# Fitting a nanobody to the strands of siroheme decarboxylase

An exposed stretch of beta strand poses a mixed chemical problem: its backbone offers hydrogen bonds, while its side chains can be oily or charged. The target here, the siroheme decarboxylase beta subunit from Methanosarcina barkeri, presents such a surface, with aromatic rings and methionines bordered by acidic residues. The binder is a 122-residue nanobody. All structures and binding outcomes described here are computed predictions, not measurements.

Target sequence: MDKTDVKLLKLVQDGIPITHSPFKGFASELGISEQEVVDRLKNLQKAGKIRRFAASIGHRAIGITANAMCVWNVPDEQIETVGNIMAEFPEVTHCYERPRYPDWPYNLFTMVHSYTPEDCEKVAVRISEATGIRDYTLFFSEREFKKTGVRL

Starting binder: QVQLVETGGGLVQPGGSLRLSCTASGFIFRYYMMYWVRQAPGKGLEWLSGIANVGLSTSYARSVKGRFTISRDNAKNTLYLQMNSLQPDDTAVYFCVKVSMDLATGELSTYWGQGTQVTVSS

Here is the predicted structure of the unmutated complex.
Amino acid sequence: MDKTDVKLLKLVQDGIPITHSPFKGFASELGISEQEVVDRLKNLQKAGKIRRFAASIGHRAIGITANAMCVWNVPDEQIETVGNIMAEFPEVTHCYERPRYPDWPYNLFTMVHSYTPEDCEKVAVRISEATGIRDYTLFFSEREFKKTGVRL
Amino acid sequence: QVQLVETGGGLVQPGGSLRLSCTASGFIFRYYMMYWVRQAPGKGLEWLSGIANVGLSTSYARSVKGRFTISRDNAKNTLYLQMNSLQPDDTAVYFCVKVSMDLATGELSTYWGQGTQVTVSS
């Protein structure tokens, strides 16, 4: 992993901006082509440094408008297996581990993108079925609901 | 505007039961995780129980596990706490709490009801 990969990881660690060409900004800042940005991200994903990054970027580019943070209570011994399964879902953009607390048992976080909040719920059900993890909850952003009427 | 209104508190004898209700308005109730939290006289806040918005997973503090049951009715925008085997140590103000997350930072924030008094005394 070279200095360009480290800079790219720092640029993407907080997410990808919602723009028509998110890789163009990264390419410009790093002094490389957009194709090289994509190739480096794919290699970082293969090396286990990031999870499903390219899939999440594609979803934003096609106008997906609903986001949910799904938080999961995963037995510690299963975290790697479960995390890898979750990262294979095309709707999942970020998948990372965080510490538990007595009032907060969730140790695995996944950002799920789809067209509606109901679709995000269905994605979570599919992930639950694929991983066997039943203890989870979703948090929605109010800004992820496109206007379907006149009021907020 | 967010509103959480707790009801069902009161005076009960040791060993008795009460059911608390919390009616929610001003937000889409089924999209939010909910907590019950209490504050006994002269003491700090004690988290008691939480319920997920999806899958309806529940969690409990050790002090109330097996005696208290959290539940919700998303069609009625109502959160419940069934309290059994009440003891004097359960005397407190009980709060309904809405739990939100800032998706950009992952940080939690809370909105609290006014609370309802539960007094366990002979």

Numbering runs sequentially along each chain and follows no antibody scheme. In the starting model, the binder's three recognition loops divide the site. CDR1 reaches the helix bearing target Pro117 and Glu121, CDR2 follows the strand around target Thr137, and CDR3 covers target Met69, Met111 and Phe139. Each mutant is made from, and compared with, the best design so far, called the parent.

## The strand around target Thr137 and Phe139

Problem: Does changing valine 54 to isoleucine in CDR2 damage the interface?

Solution: No, binding is predicted to hold. Valine lies against target Tyr136 and Leu138, while isoleucine keeps Tyr136 and trades Leu138 for Glu121. Next door, binder Asn53 loses its hydrogen bonds to target Thr137. The extra carbon seems to rearrange contacts without net benefit, and the parent stays.

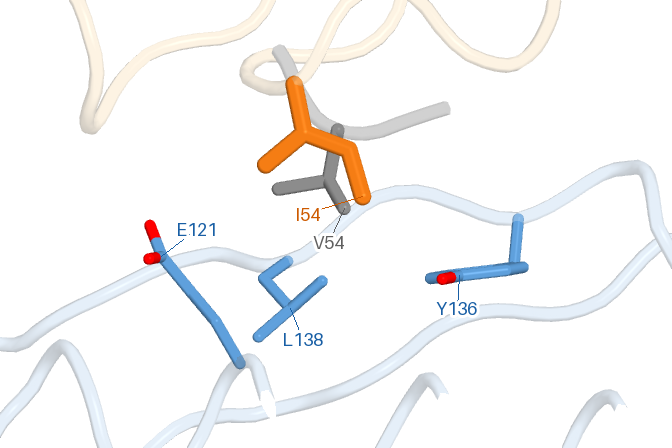
Valine 54 to isoleucine beside target Glu121, Tyr136 and Leu138, with the old side chain gray, the new one orange and target residues blue. Only one of the repeated predictions is pictured each time, with dashes for its possible hydrogen bonds; the text goes by what most predictions agree on, which may be fewer bonds.

Problem: How does the CDR1 mutant methionine 33 to leucine bind compared with the parent?

Solution: It is predicted to bind about as well. Both side chains touch target Phe139, but leucine meets target Trp104 in place of Tyr106. Binder Phe27 and Ile28 gain contacts near the end of the target chain, while binder Ala52 and Asn53 lose theirs with target Thr137. These changes may cancel, and the edit is not kept.

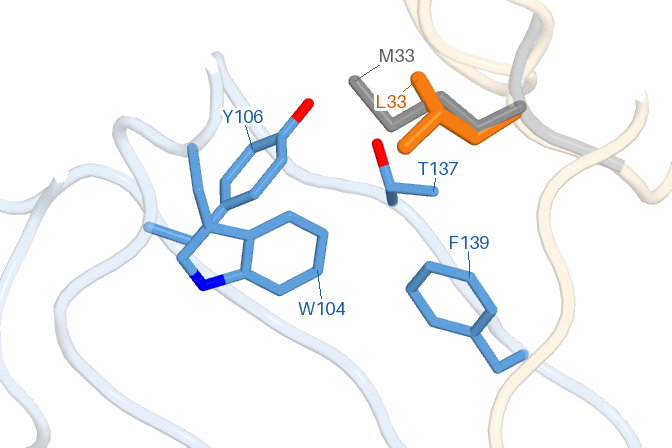
Methionine 33 to leucine, with target Trp104, Tyr106, Thr137 and Phe139.

Problem: Is glycine 55 to asparagine, together with serine 57 to histidine, a gain, a loss or neutral for binding?

Solution: A predicted gain. In the parent's CDR2, Gly55 has no steady contact, and Ser57 hydrogen-bonds to both target Asp135 and the backbone of target Arg134. Now Asn55 takes over the backbone bond and rests on target Tyr136, while His57 bonds to and lies against Asp135. Sharing the work may secure the loop, though neither edit can be credited alone. This mutant becomes the parent.

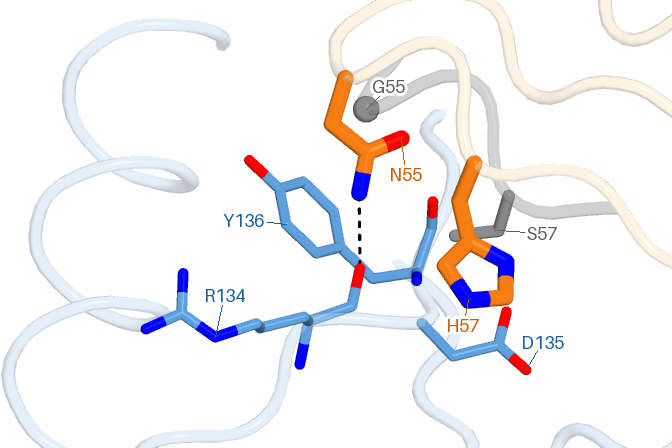
Glycine 55 to asparagine and serine 57 to histidine, with target Arg134, Asp135 and Tyr136.

Problem: Suppose you are considering ordering the alanine 52 to serine mutant. Does it bind better or worse than the parent?

Solution: Neither; predicted binding is about the same. In CDR2, alanine's contact with target Thr137 gives way to a hydrogen bond from serine to the backbone of target Tyr136, and binder Asn55 stops resting on that tyrosine. A new hydrogen bond may only repay the cost of stripping water from its partners. Alanine stays.

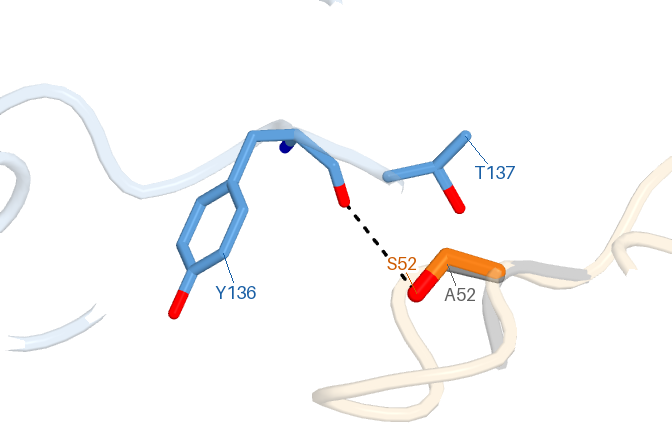
Alanine 52 to serine near target Tyr136 and Thr137, with the old binder laid onto the new pose.

## The hydrophobic patch

Problem: Does changing methionine 33 to isoleucine harm the interface?

Solution: Yes, predicted binding suffers badly. In this parent, methionine lies against target Tyr106, Thr137 and Phe139. The mutant cannot be placed reliably on the target, so there are no new contacts to compare. Isoleucine branches next to the backbone, unlike methionine or leucine, and that shape may fit poorly here. The edit is dropped.

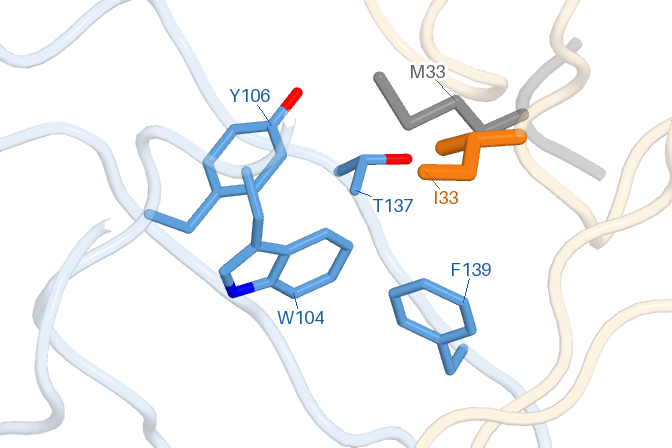
Methionine 33 to isoleucine, with target Trp104, Tyr106, Thr137 and Phe139.

Problem: How does a mutant combining valine 54 to methionine with leucine 103 to tryptophan compare with the parent?

Solution: It is predicted to bind more weakly. The parent's Val54 touches target Glu121 and Leu138, and its Leu103, in CDR3, nestles among target Asn67, Met69, Met111, Phe139, Phe140 and Ser141. The mutant's binding geometry is too uncertain to read. Tryptophan may be too bulky for that space, but either edit could be responsible, and neither is kept.

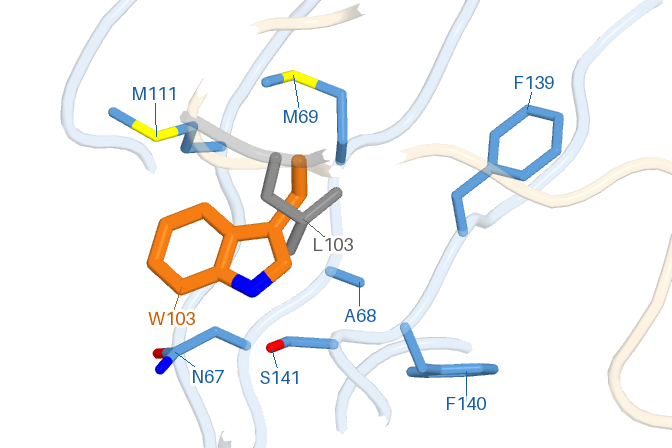
Leucine 103 to tryptophan among target residues including Asn67, Met69, Met111 and Phe139.

Problem: On the present parent, which carries Asn55 and His57, is methionine 33 to leucine a gain, a loss or neutral?

Solution: A predicted gain. Leucine keeps the contact with target Phe139 and gives up target Tyr106 and Thr137, while binder Tyr31 newly touches target Glu121. These contacts do not readily explain the improvement. The same edit is neutral in the starting design, which suggests that its value depends on the neighbouring CDR2. This mutant becomes the parent.

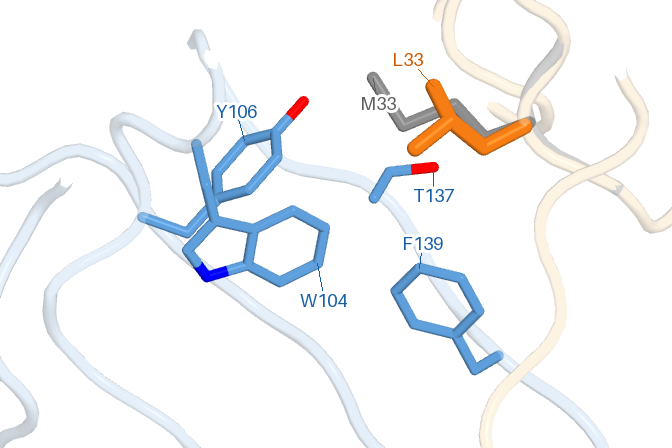
Methionine 33 to leucine near target Trp104, Tyr106, Thr137 and Phe139, with the old binder laid onto the new pose.

## The rim of the interface

Problem: Before you order glutamate 107 to glycine, should you expect better or worse binding than the parent's?

Solution: Worse; predicted binding drops. Neither residue at this CDR3 position makes a steady target contact. However, binder Leu103 loses touch with target Ala68 and Met111, even as binder Arg30 and Tyr31 reach target Leu152. Glycine's flexibility may loosen the loop that positions Leu103. Glutamate stays.

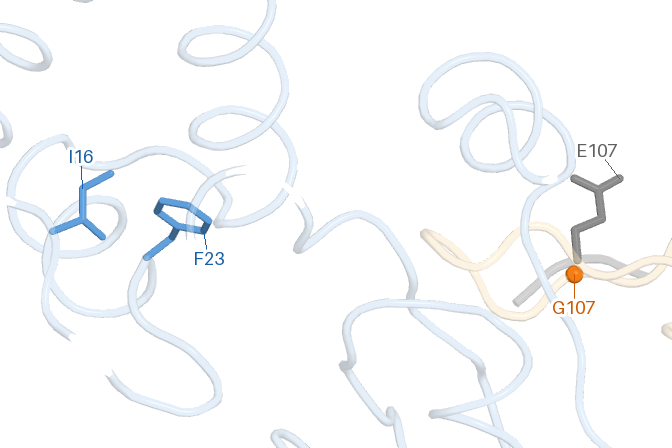
Glutamate 107 to glycine, with target Ile16 and Phe23.

Problem: Does changing isoleucine 28 to threonine in CDR1 damage the interface?

Solution: Probably, though the predicted loss is uncertain. Isoleucine leans on target Phe145, Arg151 and Leu152, whereas the smaller, more polar threonine finds no lasting partner. Binder Tyr31 also loses target Glu121 and Phe145. A new hydrogen bond from binder Ser100 to target Glu142 seems not to make up for the lost packing, and isoleucine is retained.

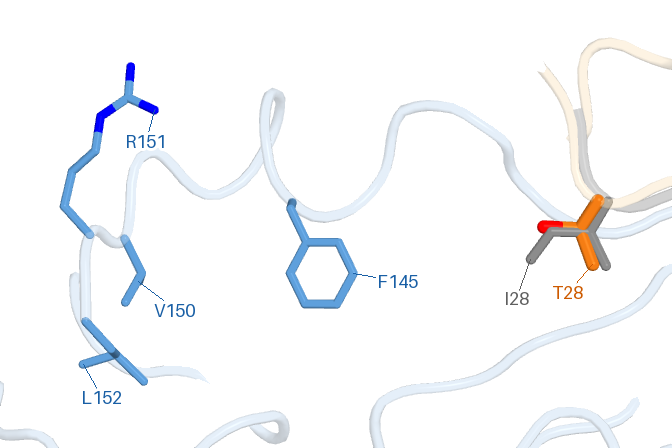
Isoleucine 28 to threonine, with target Phe145, Val150, Arg151 and Leu152.

## The acidic borders

Problem: How does the histidine 57 to asparagine mutant bind relative to the parent?

Solution: It is predicted to bind more weakly. Histidine lies against target Asp135 and hydrogen-bonds to it, while asparagine bonds to the backbone of target Arg134 instead. Some contacts form elsewhere, but binder Arg30 and Tyr31 lose their polar links to target Glu118, as does binder Asn53 to target Thr137. The ring may help set the angle of the whole binder. Histidine stays.

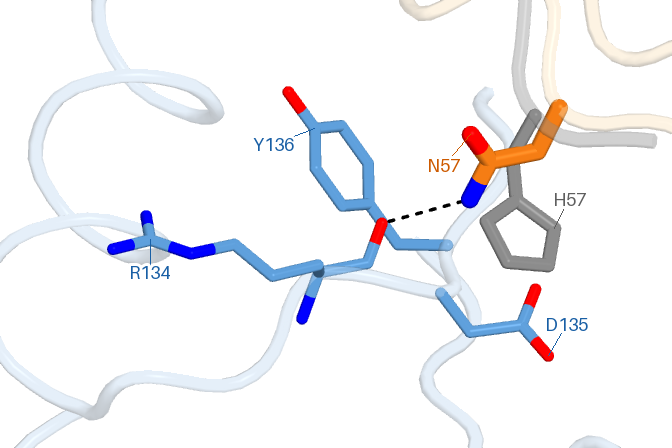
Histidine 57 to asparagine, with target Arg134, Asp135 and Tyr136.

Problem: Would you label histidine 57 to arginine plus alanine 104 to aspartate a gain, a loss or neutral?

Solution: A predicted loss. Arginine still lies against target Asp135, with a salt bridge replacing histidine's hydrogen bond. In CDR3, Asp104 only grazes target Arg143, where alanine has no steady contact. Meanwhile, binder Ala52 and Asn55 lose their packing against target Thr137 and Tyr136, respectively. Exposed charge pairs often yield little and may not offset that packing, although the two edits' effects cannot be separated. Neither is kept.

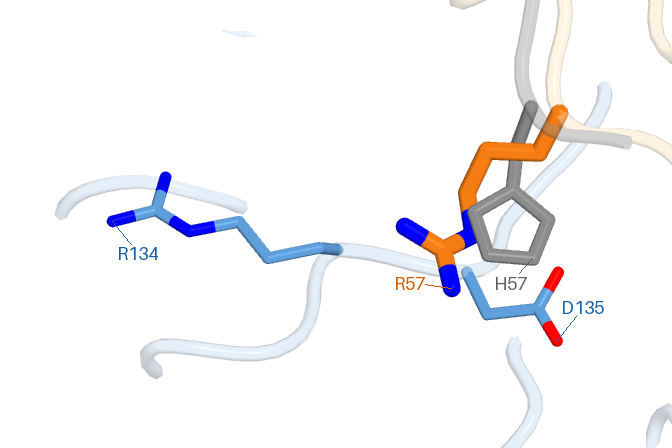
Histidine 57 to arginine, with target Arg134 and Asp135.

Problem: You are weighing an order for tyrosine 31 to arginine. Does this mutant bind better or worse than the parent?

Solution: Better; predicted binding improves. This CDR1 tyrosine touches target Pro117, Glu121, Phe140 and Phe145 and hydrogen-bonds to target Glu118. Arginine keeps Pro117 and Phe140 and forms a salt bridge with Glu118. Its hydrocarbon stem and charged tip plausibly suit this boundary between oily and acidic surface, although the binder also shifts position, which may contribute. This mutant becomes the parent.

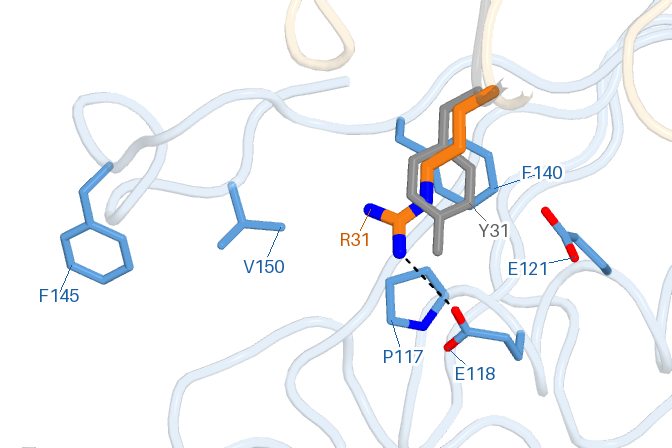
Tyrosine 31 to arginine, with target residues including Pro117, Glu118, Glu121 and Phe140.

## CDR3 and CDR2 along the strands

Problem: Does changing leucine 103 to serine damage the interface?

Solution: Yes, predicted binding suffers greatly. Leucine fills the space lined by target Met69, Met111, Phe139 and Phe140. Serine leaves these oily partners and hydrogen-bonds to target Glu144 and the backbone of target Ser141. Binder Arg31 also loses its packing on target Pro117 and Phe140. Polar bonds apparently cannot replace this hydrophobic anchor, so leucine stays.

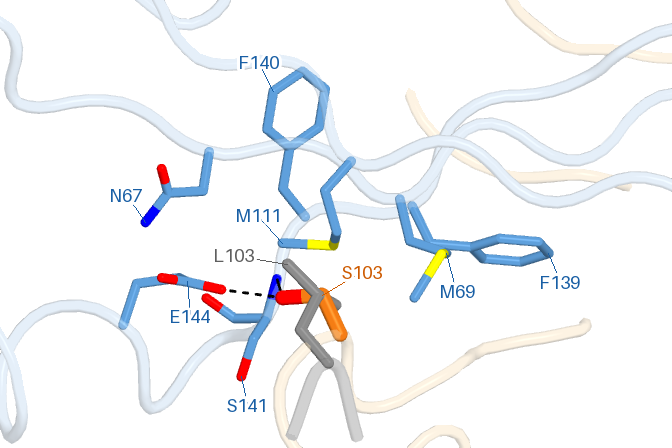
Leucine 103 to serine, with target residues including Met69, Met111, Phe139, Ser141 and Glu144.

Problem: How does a mutant with both histidine 57 to asparagine and valine 99 to lysine bind compared with the parent?

Solution: It is predicted to bind more weakly. Here Asn57 preserves histidine's contacts with target Asp135 but no longer touches target Arg134. In CDR3, valine rests on target Phe139, which lysine merely brushes. Binder Tyr32 also loses its hydrogen bond to target Glu142. A charge may be unwelcome at position 99, but asparagine alone lowers predicted binding in an earlier parent, so lysine's share is unclear. Neither edit is kept.

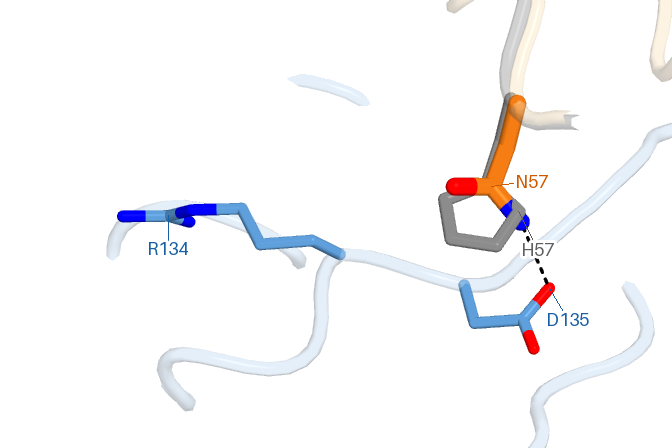
Histidine 57 to asparagine, with target Arg134 and Asp135.

## The whole interface

The best design carries tyrosine 31 to arginine, methionine 33 to leucine, glycine 55 to asparagine and serine 57 to histidine. It is predicted to bind far better than the start, with moderate confidence in the modelled interface.

Final binder: QVQLVETGGGLVQPGGSLRLSCTASGFIFRRYLMYWVRQAPGKGLEWLSGIANVNLHTSYARSVKGRFTISRDNAKNTLYLQMNSLQPDDTAVYFCVKVSMDLATGELSTYWGQGTQVTVSS

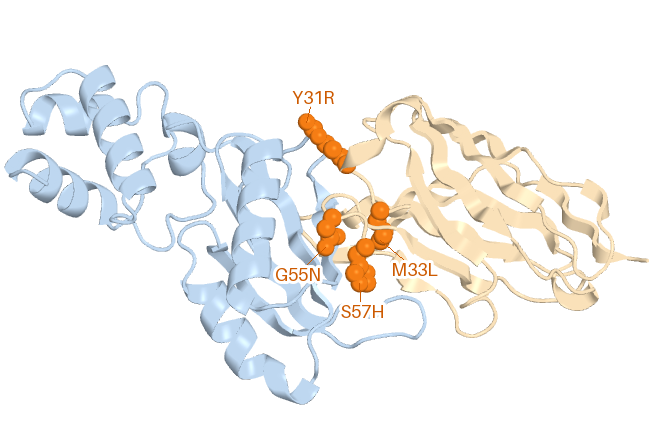
The final complex, with the target pale blue, the binder pale orange and side chains that differ from the start as orange spheres.

The predictions favor a hydrophobic centre, with binder Leu33, Val99, Met101 and Leu103 gathered on target Phe139 and Leu103 also reaching target Met69 and Met111. Around it, they favor polar side chains that also pack: binder Arg31 joins Arg30 at target Glu118, while binder Asn53, Asn55 and His57 hydrogen-bond along the target from Arg134 to Leu138. Binder positions 52 and 54 tolerate the small changes tried, and position 28 probably prefers an oily side chain.

In the binder, the predictions disfavor isoleucine at 33, serine at 103, asparagine at 57 and glycine at 107. Extra bulk at 54 and 103, and new charges at 57, 99 and 104, deserve caution, though that evidence comes only from paired edits. Above all, they favor adding polar contacts only where the central packing survives.